# An antibody Fv against the helical face of PsbQ

The surface this antibody covers is mostly helix: a hydrophobic patch, a cluster of charged side chains beside it, and a short loop at one edge. It belongs to PsbQ, a photosystem II protein from Nostoc. All the structures and binding effects described here are computed, not measured.

The target sequence: MKSIFIGYLLALTLLTACSKAAPDRLTEELQTVKSWTATSKMVADAWVRGAVPKVYAKQTLNKAQQEFQTETDNIAQIESSTAIPQSYKLALLGHIKRLAKITEQMSTAVEQENYSVVSQRLGDLSQEGQTLDSQLPQQNKP

The starting Fv, heavy and light variable domains: VH: QVQLVQSGAEVKKPGASVKVSCKAFGYTFTSSYIHWVRQAPGQGLEWVGWIDPFIGETNYAQKFQGRVTMTRDTSISTAYMELSRLRSDDTAVYYCARFPLFLSLFDIWGQGTMVTVSS VL: DIQMTQSPSSVSASVGDRVTIACRASESILTDLNWYQQRPGKAPQLLIYAASKLHSGVPSRFSGSGSGTDFTLTINSLQPEDFATYYCQQSVSFVATFGGGTKLEIK

The two are predicted to dock like this:
Amino acid sequence: MKSIFIGYLLALTLLTACSKAAPDRLTEELQTVKSWTATSKMVADAWVRGAVPKVYAKQTLNKAQQEFQTETDNIAQIESSTAIPQSYKLALLGHIKRLAKITEQMSTAVEQENYSVVSQRLGDLSQEGQTLDSQLPQQNKP
Amino acid sequence: QVQLVQSGAEVKKPGASVKVSCKAFGYTFTSSYIHWVRQAPGQGLEWVGWIDPFIGETNYAQKFQGRVTMTRDTSISTAYMELSRLRSDDTAVYYCARFPLFLSLFDIWGQGTMVTVSS
Amino acid sequence: DIQMTQSPSSVSASVGDRVTIACRASESILTDLNWYQQRPGKAPQLLIYAASKLHSGVPSRFSGSGSGTDFTLTINSLQPEDFATYYCQQSVSFVATFGGGTKLEIK
């Protein structure tokens, strides 16, 4: 059983040659978005609490913003299908663009030492993250 | 209590501009897109464009490029559509409508604003 | 640029009749198709979304079907309050293209 299954997986990967199925690609890109959302929440909260320096918080939020933009581009390139309808993909992109904007605003507020704006954006970041989490594709096949 | 309330009717001359407002009540204004749709007398529905009120991004129908500007003021939960260089064929009722992204539908509509363009 | 073709443009029917309205997209929109009802002098109201799902509060006499390019709205046992114009609308690219409308007149 185990050896036969491994053999079929190797043969499938050779036949599909450097290509990953669109649902698996989308899941990976959304996990990256989730990871940077969590990192942004953690670093901004730590900065508000005085646990990390301003420069570290600003640099991390700037990197998160860049990564959200990269994920927008990556997800836009994933081919639409019955499993990934165009309207669903565009809704995901809309929310990821919002995450990029939130982290940009948080980085600016950290530079200005505006704790109340950072705390407000933390609320917005949590809300957008929860919206995306509720929409993550399941690995179960229909 | 979720509703969109639009500004009152406007009468304009050709070449003028009009700015219609759409105020949101009962939901988080920035959570959904706002679309603008118009309807000329006795005619069907025509899409004008959308705004993401959170980031300010817009997308306009090609027919309106260069003449329409959509903006918002998040402090008063209000979206705006400005149409310039008005022509008689811009006479229509202009609707704003809420568009929840993952549903991809118009679930709440404003009451409409009649814009009449006549000499 | 997805075009939506709706037919018929008008229909006259009696209370209790079954009415069928067709909507065709110029290219596949999968199931990204909504139906709206507009009563005279009123804003449109959502009836059906995702081709076949009834919006909250919509009577079960309304139904939608189809996928790809061909879609149908059916009203079973027509009621006097169903006098209205019906629109299909696609939302594949957040560009909301509407069908031309079907005016339903009750005899």
């Amino acid at each position: 059983m185990k050896s036969i299954f491994i053999g079929y997986l190797l043969a499938l990967t050779l036949l599909t040659a450097c290509s990953k199925a669109a649902p698996d690609r989308l899941t990976e890109e959304l996990q990256t978005v989730k990871s940077w959302t969590a990192t942004s929440k953690m670093v901004a909260d730590a900065w508000v609490r005085g646990a990390v320096p301003k420069v570290y918080a600003k640099q991390t939020l700037n990197k998160a913003q860049q990564e959200f933009q990269t994920e927008t581009d990556n997800i836009a390139q994933i081919e639409s299908s019955t499993a990934i309808p165009q309207s669903y993909k565009l809704a995901l992109l809309g929310h990821i663009k919002r995450l990029a904007k939130i982290t940009e605003q948080m980085s600016t507020a950290v530079e200005q030492e505006n704790y109340s704006v950072v705390s407000q954006r933390l609320g917005d970041l949590s809300q957008e993250g929860q919206t995306l989490d509720s929409q993550l594709p399941q690995q179960n096949k229909p | 209590q979720v509703q969109l309330v639009q500004s009152g009717a406007e009468v304009k001359k050709p070449g003028a501009s009009v700015k219609v407002s759409c105020k949101a009540f009962g939901y988080t204004f920035t959570s959904s897109y706002i679309h603008w749709v118009r309807q000329a007398p006795g005619q069907g529905l025509e899409w004008v464009g959308w705004i993401d009120p959170f980031i300010g991004e817009t997308n306009y129908a090609q027919k309106f490029q260069g003449r329409v500007t959509m903006t918002r003021d998040t402090s008063i939960s209000t979206a705006y559509m400005e149409l310039s260089r008005l022509r008689s064929d811009d006479t229509a009722v202009y609707y704003c409508a809420r568009f929840p992204l993952f549903l991809s539908l118009f679930d709440i509509w404003g009451q409409g604003t009649m814009v009449t363009v006549s000499s | 640029d997805i075009q939506m073709t709706q037919s018929p443009s008008s229909v006259s029917a009696s209370v209790g009749d079954r009415v069928t309205i067709a909507c065709r997209a110029s290219e596949s929109i999968l199931t990204d198709l909504n139906w709206y009802q507009q009563r005279p002098g009123k804003a449109p109201q959502l009836l059906i979304y995702a081709a076949s799902k009834l919006h909250s509060g919509v009577p079960s006499r309304f139904s939608g079907s189809g996928s790809g390019t061909d879609f149908t709205l059916t009203i079973n046992s027509l009621q006097p309050e169903d006098f209205a114009t019906y629109y299909c609308q696609q939302s594949v690219s957040f560009v909301a293209t509407f069908g031309g409308g079907t005016k339903l007149e009750i005899k």

Residues are numbered sequentially along each chain, without an antibody numbering scheme. Each variant is made from the best design so far, called the parent, and compared with it.

At the start, CDR-H1 and CDR-H2 gather around target Arg98, CDR-H3 lies on the patch around target Ala91, and the light chain reaches from target Ser81 to Leu90.

## CDR-L3 beside target Leu90

The predicted effect of changing light-chain Ser93 to Arg is a large decrease in binding. The serine only grazes target Leu90, and with arginine the antibody cannot be placed reliably. A long, charged side chain may fit poorly beside that leucine, though there are no dependable new contacts to confirm it.

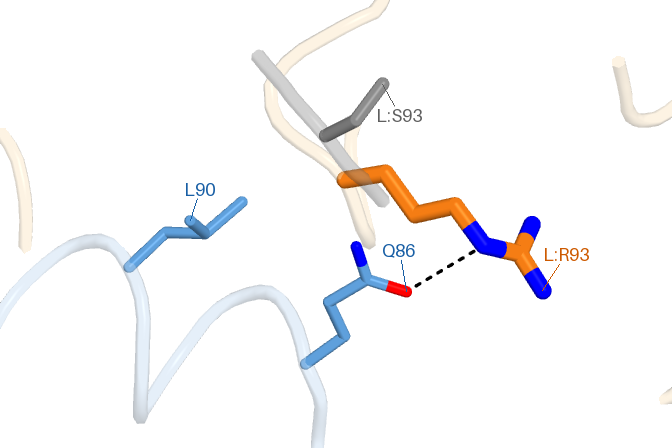
Light-chain Ser93 to Arg near target Gln86 and Leu90, with the old side chain gray, the new one orange and target residues blue. Throughout, dashed lines are the polar contacts of just the one model drawn; a bond that most other predictions lack is treated as absent in the text.

## The heavy-chain loops along the helices

Heavy-chain Ser32 to Tyr, together with Phe54 to Met, is predicted to bind more tightly than the parent. Position 32 just brushes target Arg98 before and after. Phe54 lies against target Arg98, Ile102 and Asp124, whereas the more flexible methionine keeps Arg98 and trades the other two for Glu128. Heavy-chain Ser31 also gains a hydrogen bond to target Gln127. Neither change can be credited alone, and both carry forward.

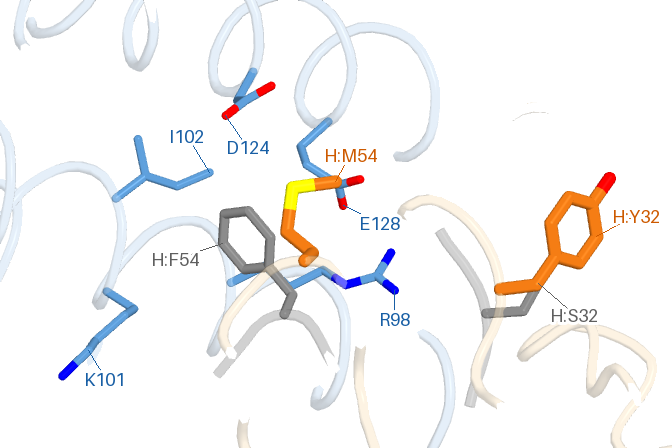
Heavy-chain Phe54 to Met and Ser32 to Tyr, with target Arg98, Ile102, Asp124 and Glu128.

For heavy-chain Ile55 to Glu with Glu57 to Arg, binding is expected to fall sharply. In the parent, Ile55 rests against target Arg98 and Lys101, and Glu57 forms a salt bridge with target Lys97. The variant has no trustworthy pose. Plausibly it loses nonpolar packing along those long side chains while also setting one positive charge against another.

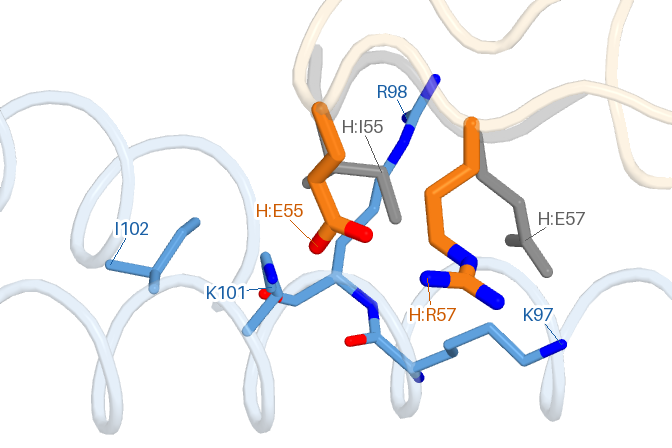
Heavy-chain Ile55 to Glu and Glu57 to Arg, laid onto the parent's pose beside target Lys97, Arg98 and Lys101.

Set against the parent, heavy-chain Phe102 to Pro with Leu103 to Ser is computed to be far worse. The phenyl ring nestles among target Tyr88, Ala91, Leu92, His95 and Gln135, while Leu103 has no lasting contact. No clear binding geometry emerges afterward. Losing the ring is a likely cause, although proline could also distort the loop.

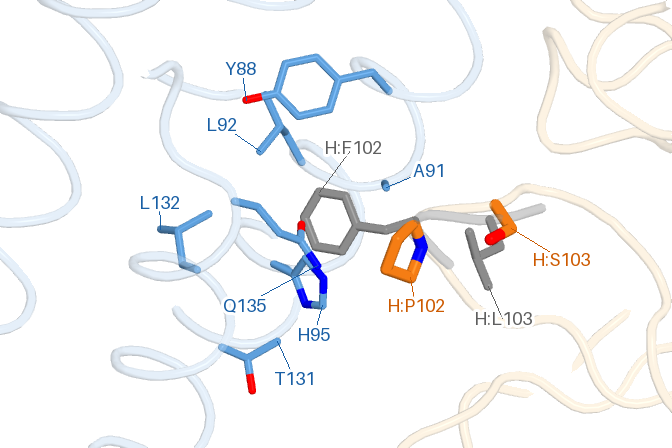
Heavy-chain Phe102 to Pro and Leu103 to Ser, with target Tyr88, Ala91, Leu92, His95 and Gln135.

The antibody with heavy-chain Ser31 to Gln and light-chain Ser93 to Ile is expected to bind much less avidly than the parent. Gln31 keeps the backbone hydrogen bond to target Arg98 but merely leans on Gln127, where serine makes a hydrogen bond. Ile93 makes fuller contact with target Leu90. Elsewhere, light-chain Asp32 engages target Ser87 more closely, and heavy-chain Leu101 loses target Gly94. These mixed shifts do not readily explain so large a drop.

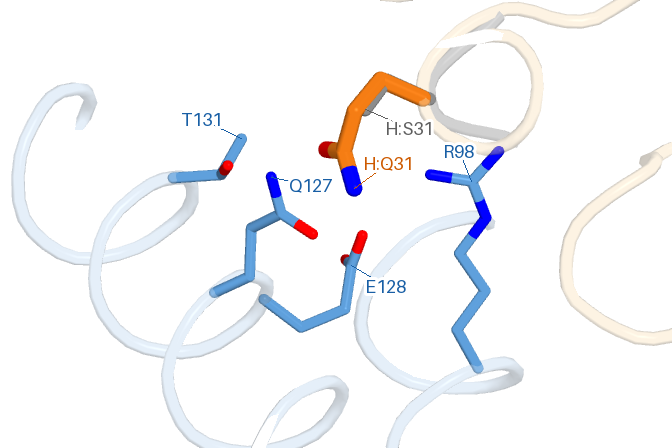
Heavy-chain Ser31 to Gln, with target Arg98, Gln127, Glu128 and Thr131.

Changing heavy-chain Phe102 to Tyr brings a predicted decrease in binding. Of the ring's target partners only Gln135 remains, and a new hydrogen bond from light-chain Asp32 to the backbone of target Ser87 does not compensate. The added hydroxyl probably sits badly in this largely nonpolar patch and displaces the ring.

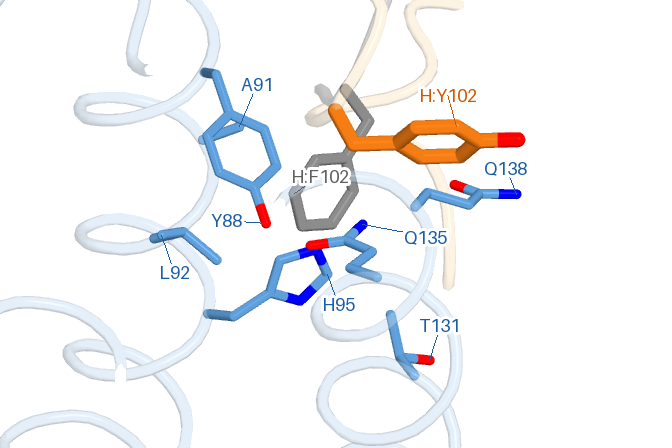
Heavy-chain Phe102 to Tyr, with target Tyr88, Ala91, Leu92, His95 and Gln135.

Heavy-chain Met54 to Trp and Glu57 to Asp, plus light-chain Ser93 to Tyr, give a complex modelled as far looser than the parent's. Its pose is uncertain, so the cause is too. Tryptophan may crowd the place where methionine meets target Arg98 and Glu128, the shorter aspartate may struggle to reach target Lys97, and tyrosine adds bulk by target Leu90.

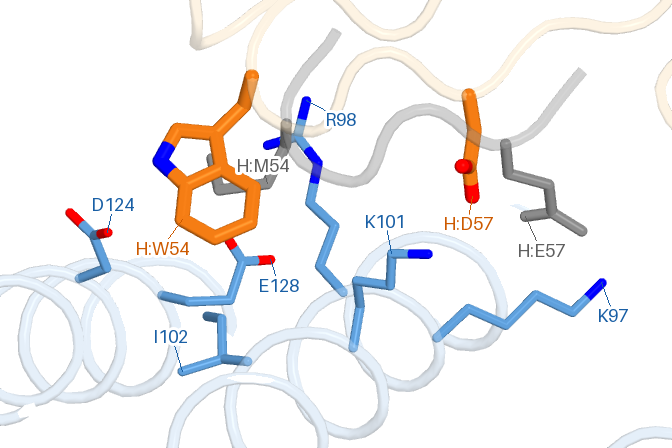
Heavy-chain Met54 to Trp and Glu57 to Asp, with target Lys97, Arg98 and Glu128.

For heavy-chain Ser31 to Arg, the model expects binding to rise. Arginine preserves both the backbone hydrogen bond to target Arg98 and the hydrogen bond to Gln127, and now packs against Gln127 as well. Its long stem and hydrogen-bonding tip seem to do two jobs where serine and glutamine each do one. This variant becomes the parent.

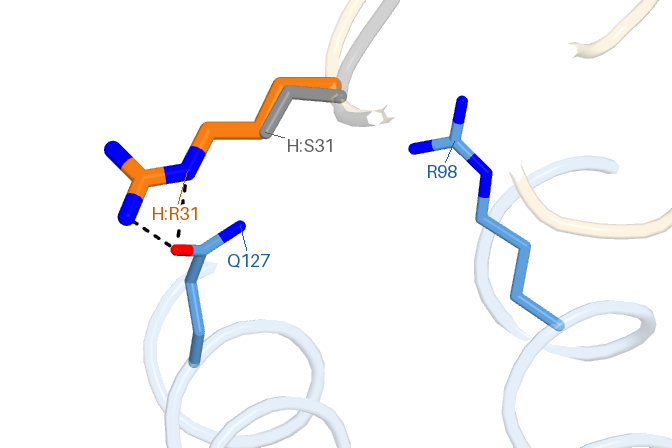
Heavy-chain Ser31 to Arg, with target Arg98 and Gln127.

## Around target Ser87 and the neighboring patch

Compared with the parent, light-chain Asp32 to Met is predicted to be worse. Aspartate hydrogen-bonds to target Ser87, whereas methionine settles against Pro85. Nonpolar contact appears to be a poor substitute for a good hydrogen-bond acceptor at the start of this helix.

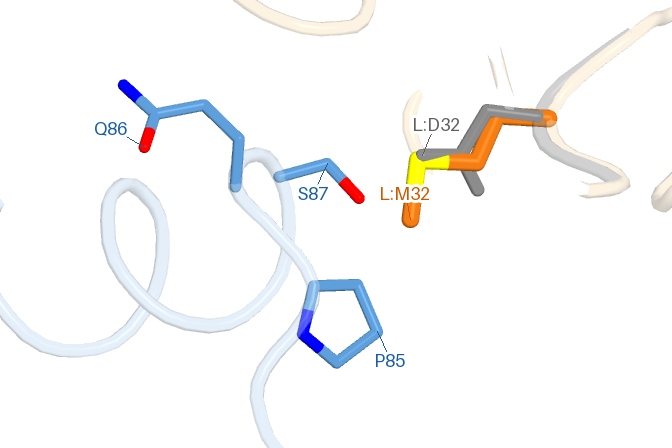
Light-chain Asp32 to Met, with target Pro85, Gln86 and Ser87.

With heavy-chain Phe102 to Gln, the antibody is expected to hold the target much more weakly. Glutamine hydrogen-bonds to target His95 and still meets Gln135, but gives up Tyr88, Ala91 and Leu92. Light-chain Phe94 also loses touch with target Ala91. The new polar bond apparently cannot repay the lost hydrophobic packing.

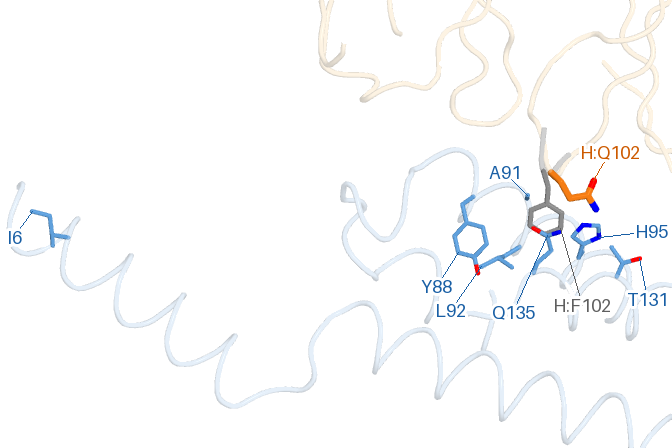
Heavy-chain Phe102 to Gln, with target Tyr88, Ala91, Leu92, His95 and Gln135.

The computed effect of heavy-chain Met54 to Leu with Ser104 to Asp is a large decrease in binding. Leucine keeps methionine's target partners, Arg98 and Glu128. Asp104 presses on target Ser87, which serine only skims, and heavy-chain Phe102 adds target Thr131. The contacts do not explain the loss. One possibility is repulsion between Asp104 and light-chain Asp32, which approach the same target serine.

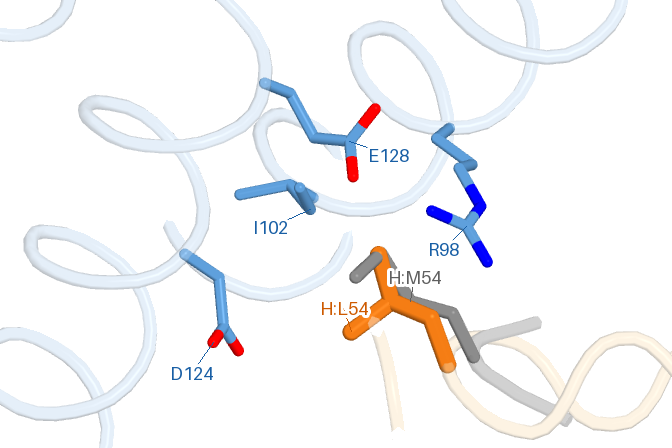
Heavy-chain Met54 to Leu, with target Arg98, Ile102, Asp124 and Glu128.

## Across the heavy-chain and light-chain footprint

Heavy-chain Asp52 to Ile, paired with light-chain Val92 to Gln, is predicted to bind more loosely than the parent. The salt bridge from Asp52 to target Arg98 disappears, as does the packing of Val92 against target Gln86. The antibody adopts a different pose, with Ile52 glancing off target Ala76, Gln77 and Lys89 and Gln92 finding no consistent partner. One or both original contacts may help set the orientation.

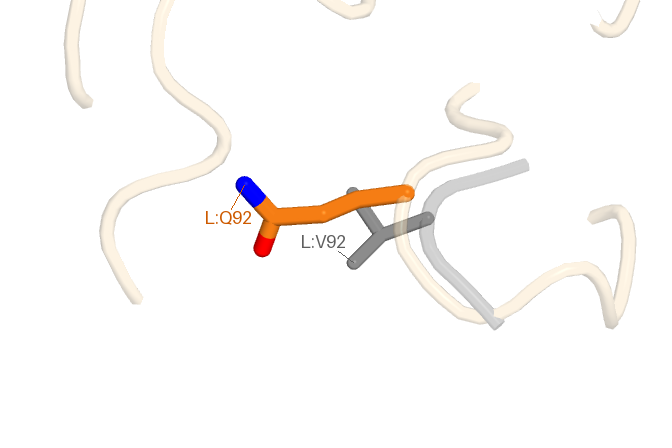
Light-chain Val92 to Gln, with the parent laid onto the variant's pose and no target residue near enough to draw.

For heavy-chain Met54 to Glu, Phe102 to Val and Leu103 to Trp, binding is expected to fall steeply. No convincing pose is found. Glutamate could be repelled by target Glu128, valine is probably too small to span the ring's patch, and tryptophan enlarges a position that had no regular target contact. Their effects cannot be separated.

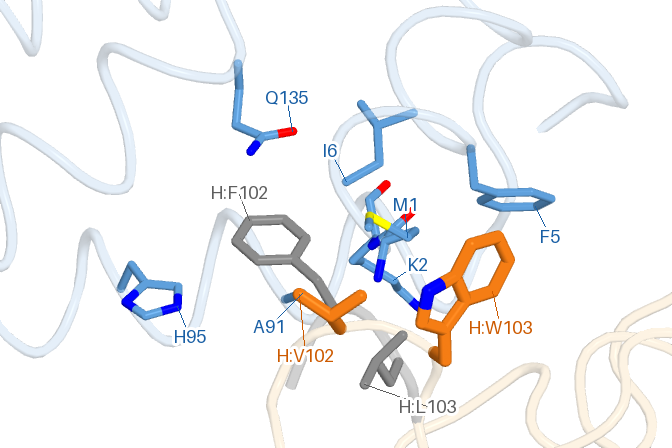
Heavy-chain Phe102 to Val and Leu103 to Trp, laid onto the parent's pose near target Phe5, Ile6, Ala91, His95 and Gln135.

Set against the parent, heavy-chain Gly56 to Asp and Leu105 to Ala, with light-chain Ser91 to Thr, are computed to be better. Neither heavy-chain position makes a lasting target contact before or after, and Thr91 adds only a faint touch on target Leu90 to the one on Ser87. Farther off, heavy-chain Phe102 gains target Thr131, light-chain Leu30 settles against target Ser80 and Ser81, and light-chain Phe94 loses target Ala91. The benefit may be indirect, coming from how the loops sit. All three changes carry forward.

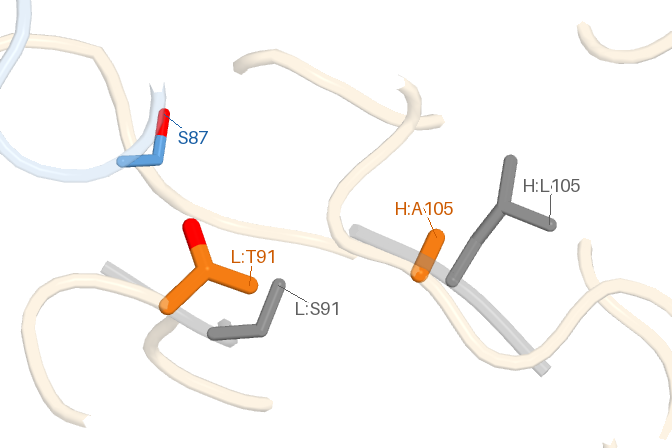
Light-chain Ser91 to Thr and heavy-chain Leu105 to Ala, with target Ser87.

The antibody with heavy-chain Phe102 to Ser is predicted to bind far less avidly than the parent. The ring's broad contact, from target Tyr88 across to Thr131, shrinks to a glancing touch on Gln135. Light-chain Phe94 regains target Ala91, but a small polar side chain presumably leaves too much of the patch uncovered.

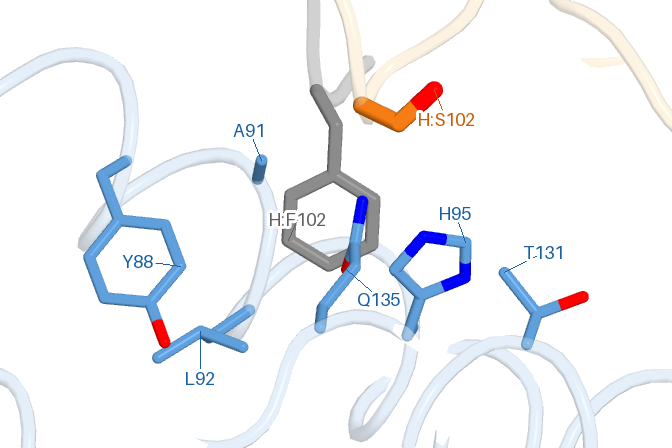
Heavy-chain Phe102 to Ser, with target Tyr88, Ala91, Leu92, His95, Thr131 and Gln135.

## The whole interface

The best design combines heavy-chain Ser31 to Arg, Ser32 to Tyr, Phe54 to Met, Gly56 to Asp and Leu105 to Ala with light-chain Ser91 to Thr. It is predicted to bind far better than the starting Fv, and its interface is modelled with confidence.

Its sequence: VH: QVQLVQSGAEVKKPGASVKVSCKAFGYTFTRYYIHWVRQAPGQGLEWVGWIDPMIDETNYAQKFQGRVTMTRDTSISTAYMELSRLRSDDTAVYYCARFPLFLSAFDIWGQGTMVTVSS VL: DIQMTQSPSSVSASVGDRVTIACRASESILTDLNWYQQRPGKAPQLLIYAASKLHSGVPSRFSGSGSGTDFTLTINSLQPEDFATYYCQQTVSFVATFGGGTKLEIK

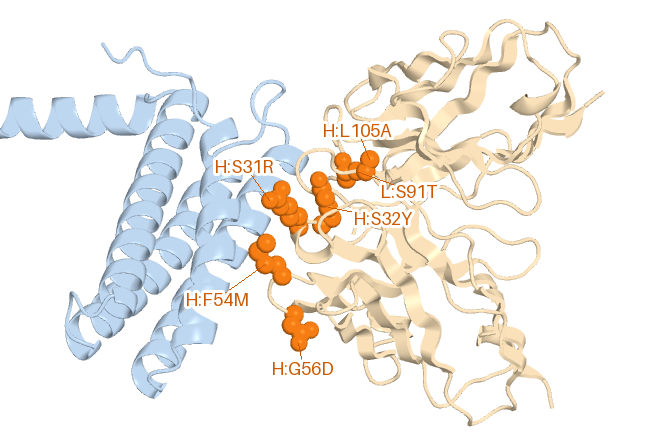
The final complex, with the target pale blue, the antibody pale orange and side chains that differ from the start as orange spheres.

The predictions most clearly favor a nonpolar aromatic ring at heavy-chain 102, covering target Tyr88, Ala91, Leu92 and His95. Phenylalanine beats tyrosine, and beats glutamine and serine by a wide margin.

Around target Arg98, the favored design uses backbone hydrogen bonds from heavy-chain Thr30 and Arg31, a salt bridge from Asp52, and packing from Met54 and Ile55. Of these, only Arg31 is tested on its own, and it points to a long hydrogen-bonding side chain facing target Gln127. On the light chain, the predictions favor an acceptor such as Asp32 for target Ser87, with nonpolar Leu30, Val92 and Phe94 lining the edge.

They argue against polar replacements for heavy-chain Phe102, methionine at light-chain 32 and arginine at light-chain 93. More tentatively, since these changes come in combinations, they disfavor other bulky residues at light-chain 93, an acid at heavy-chain 104, and removing or reversing the CDR-H2 negative charges that face target Lys97 and Arg98.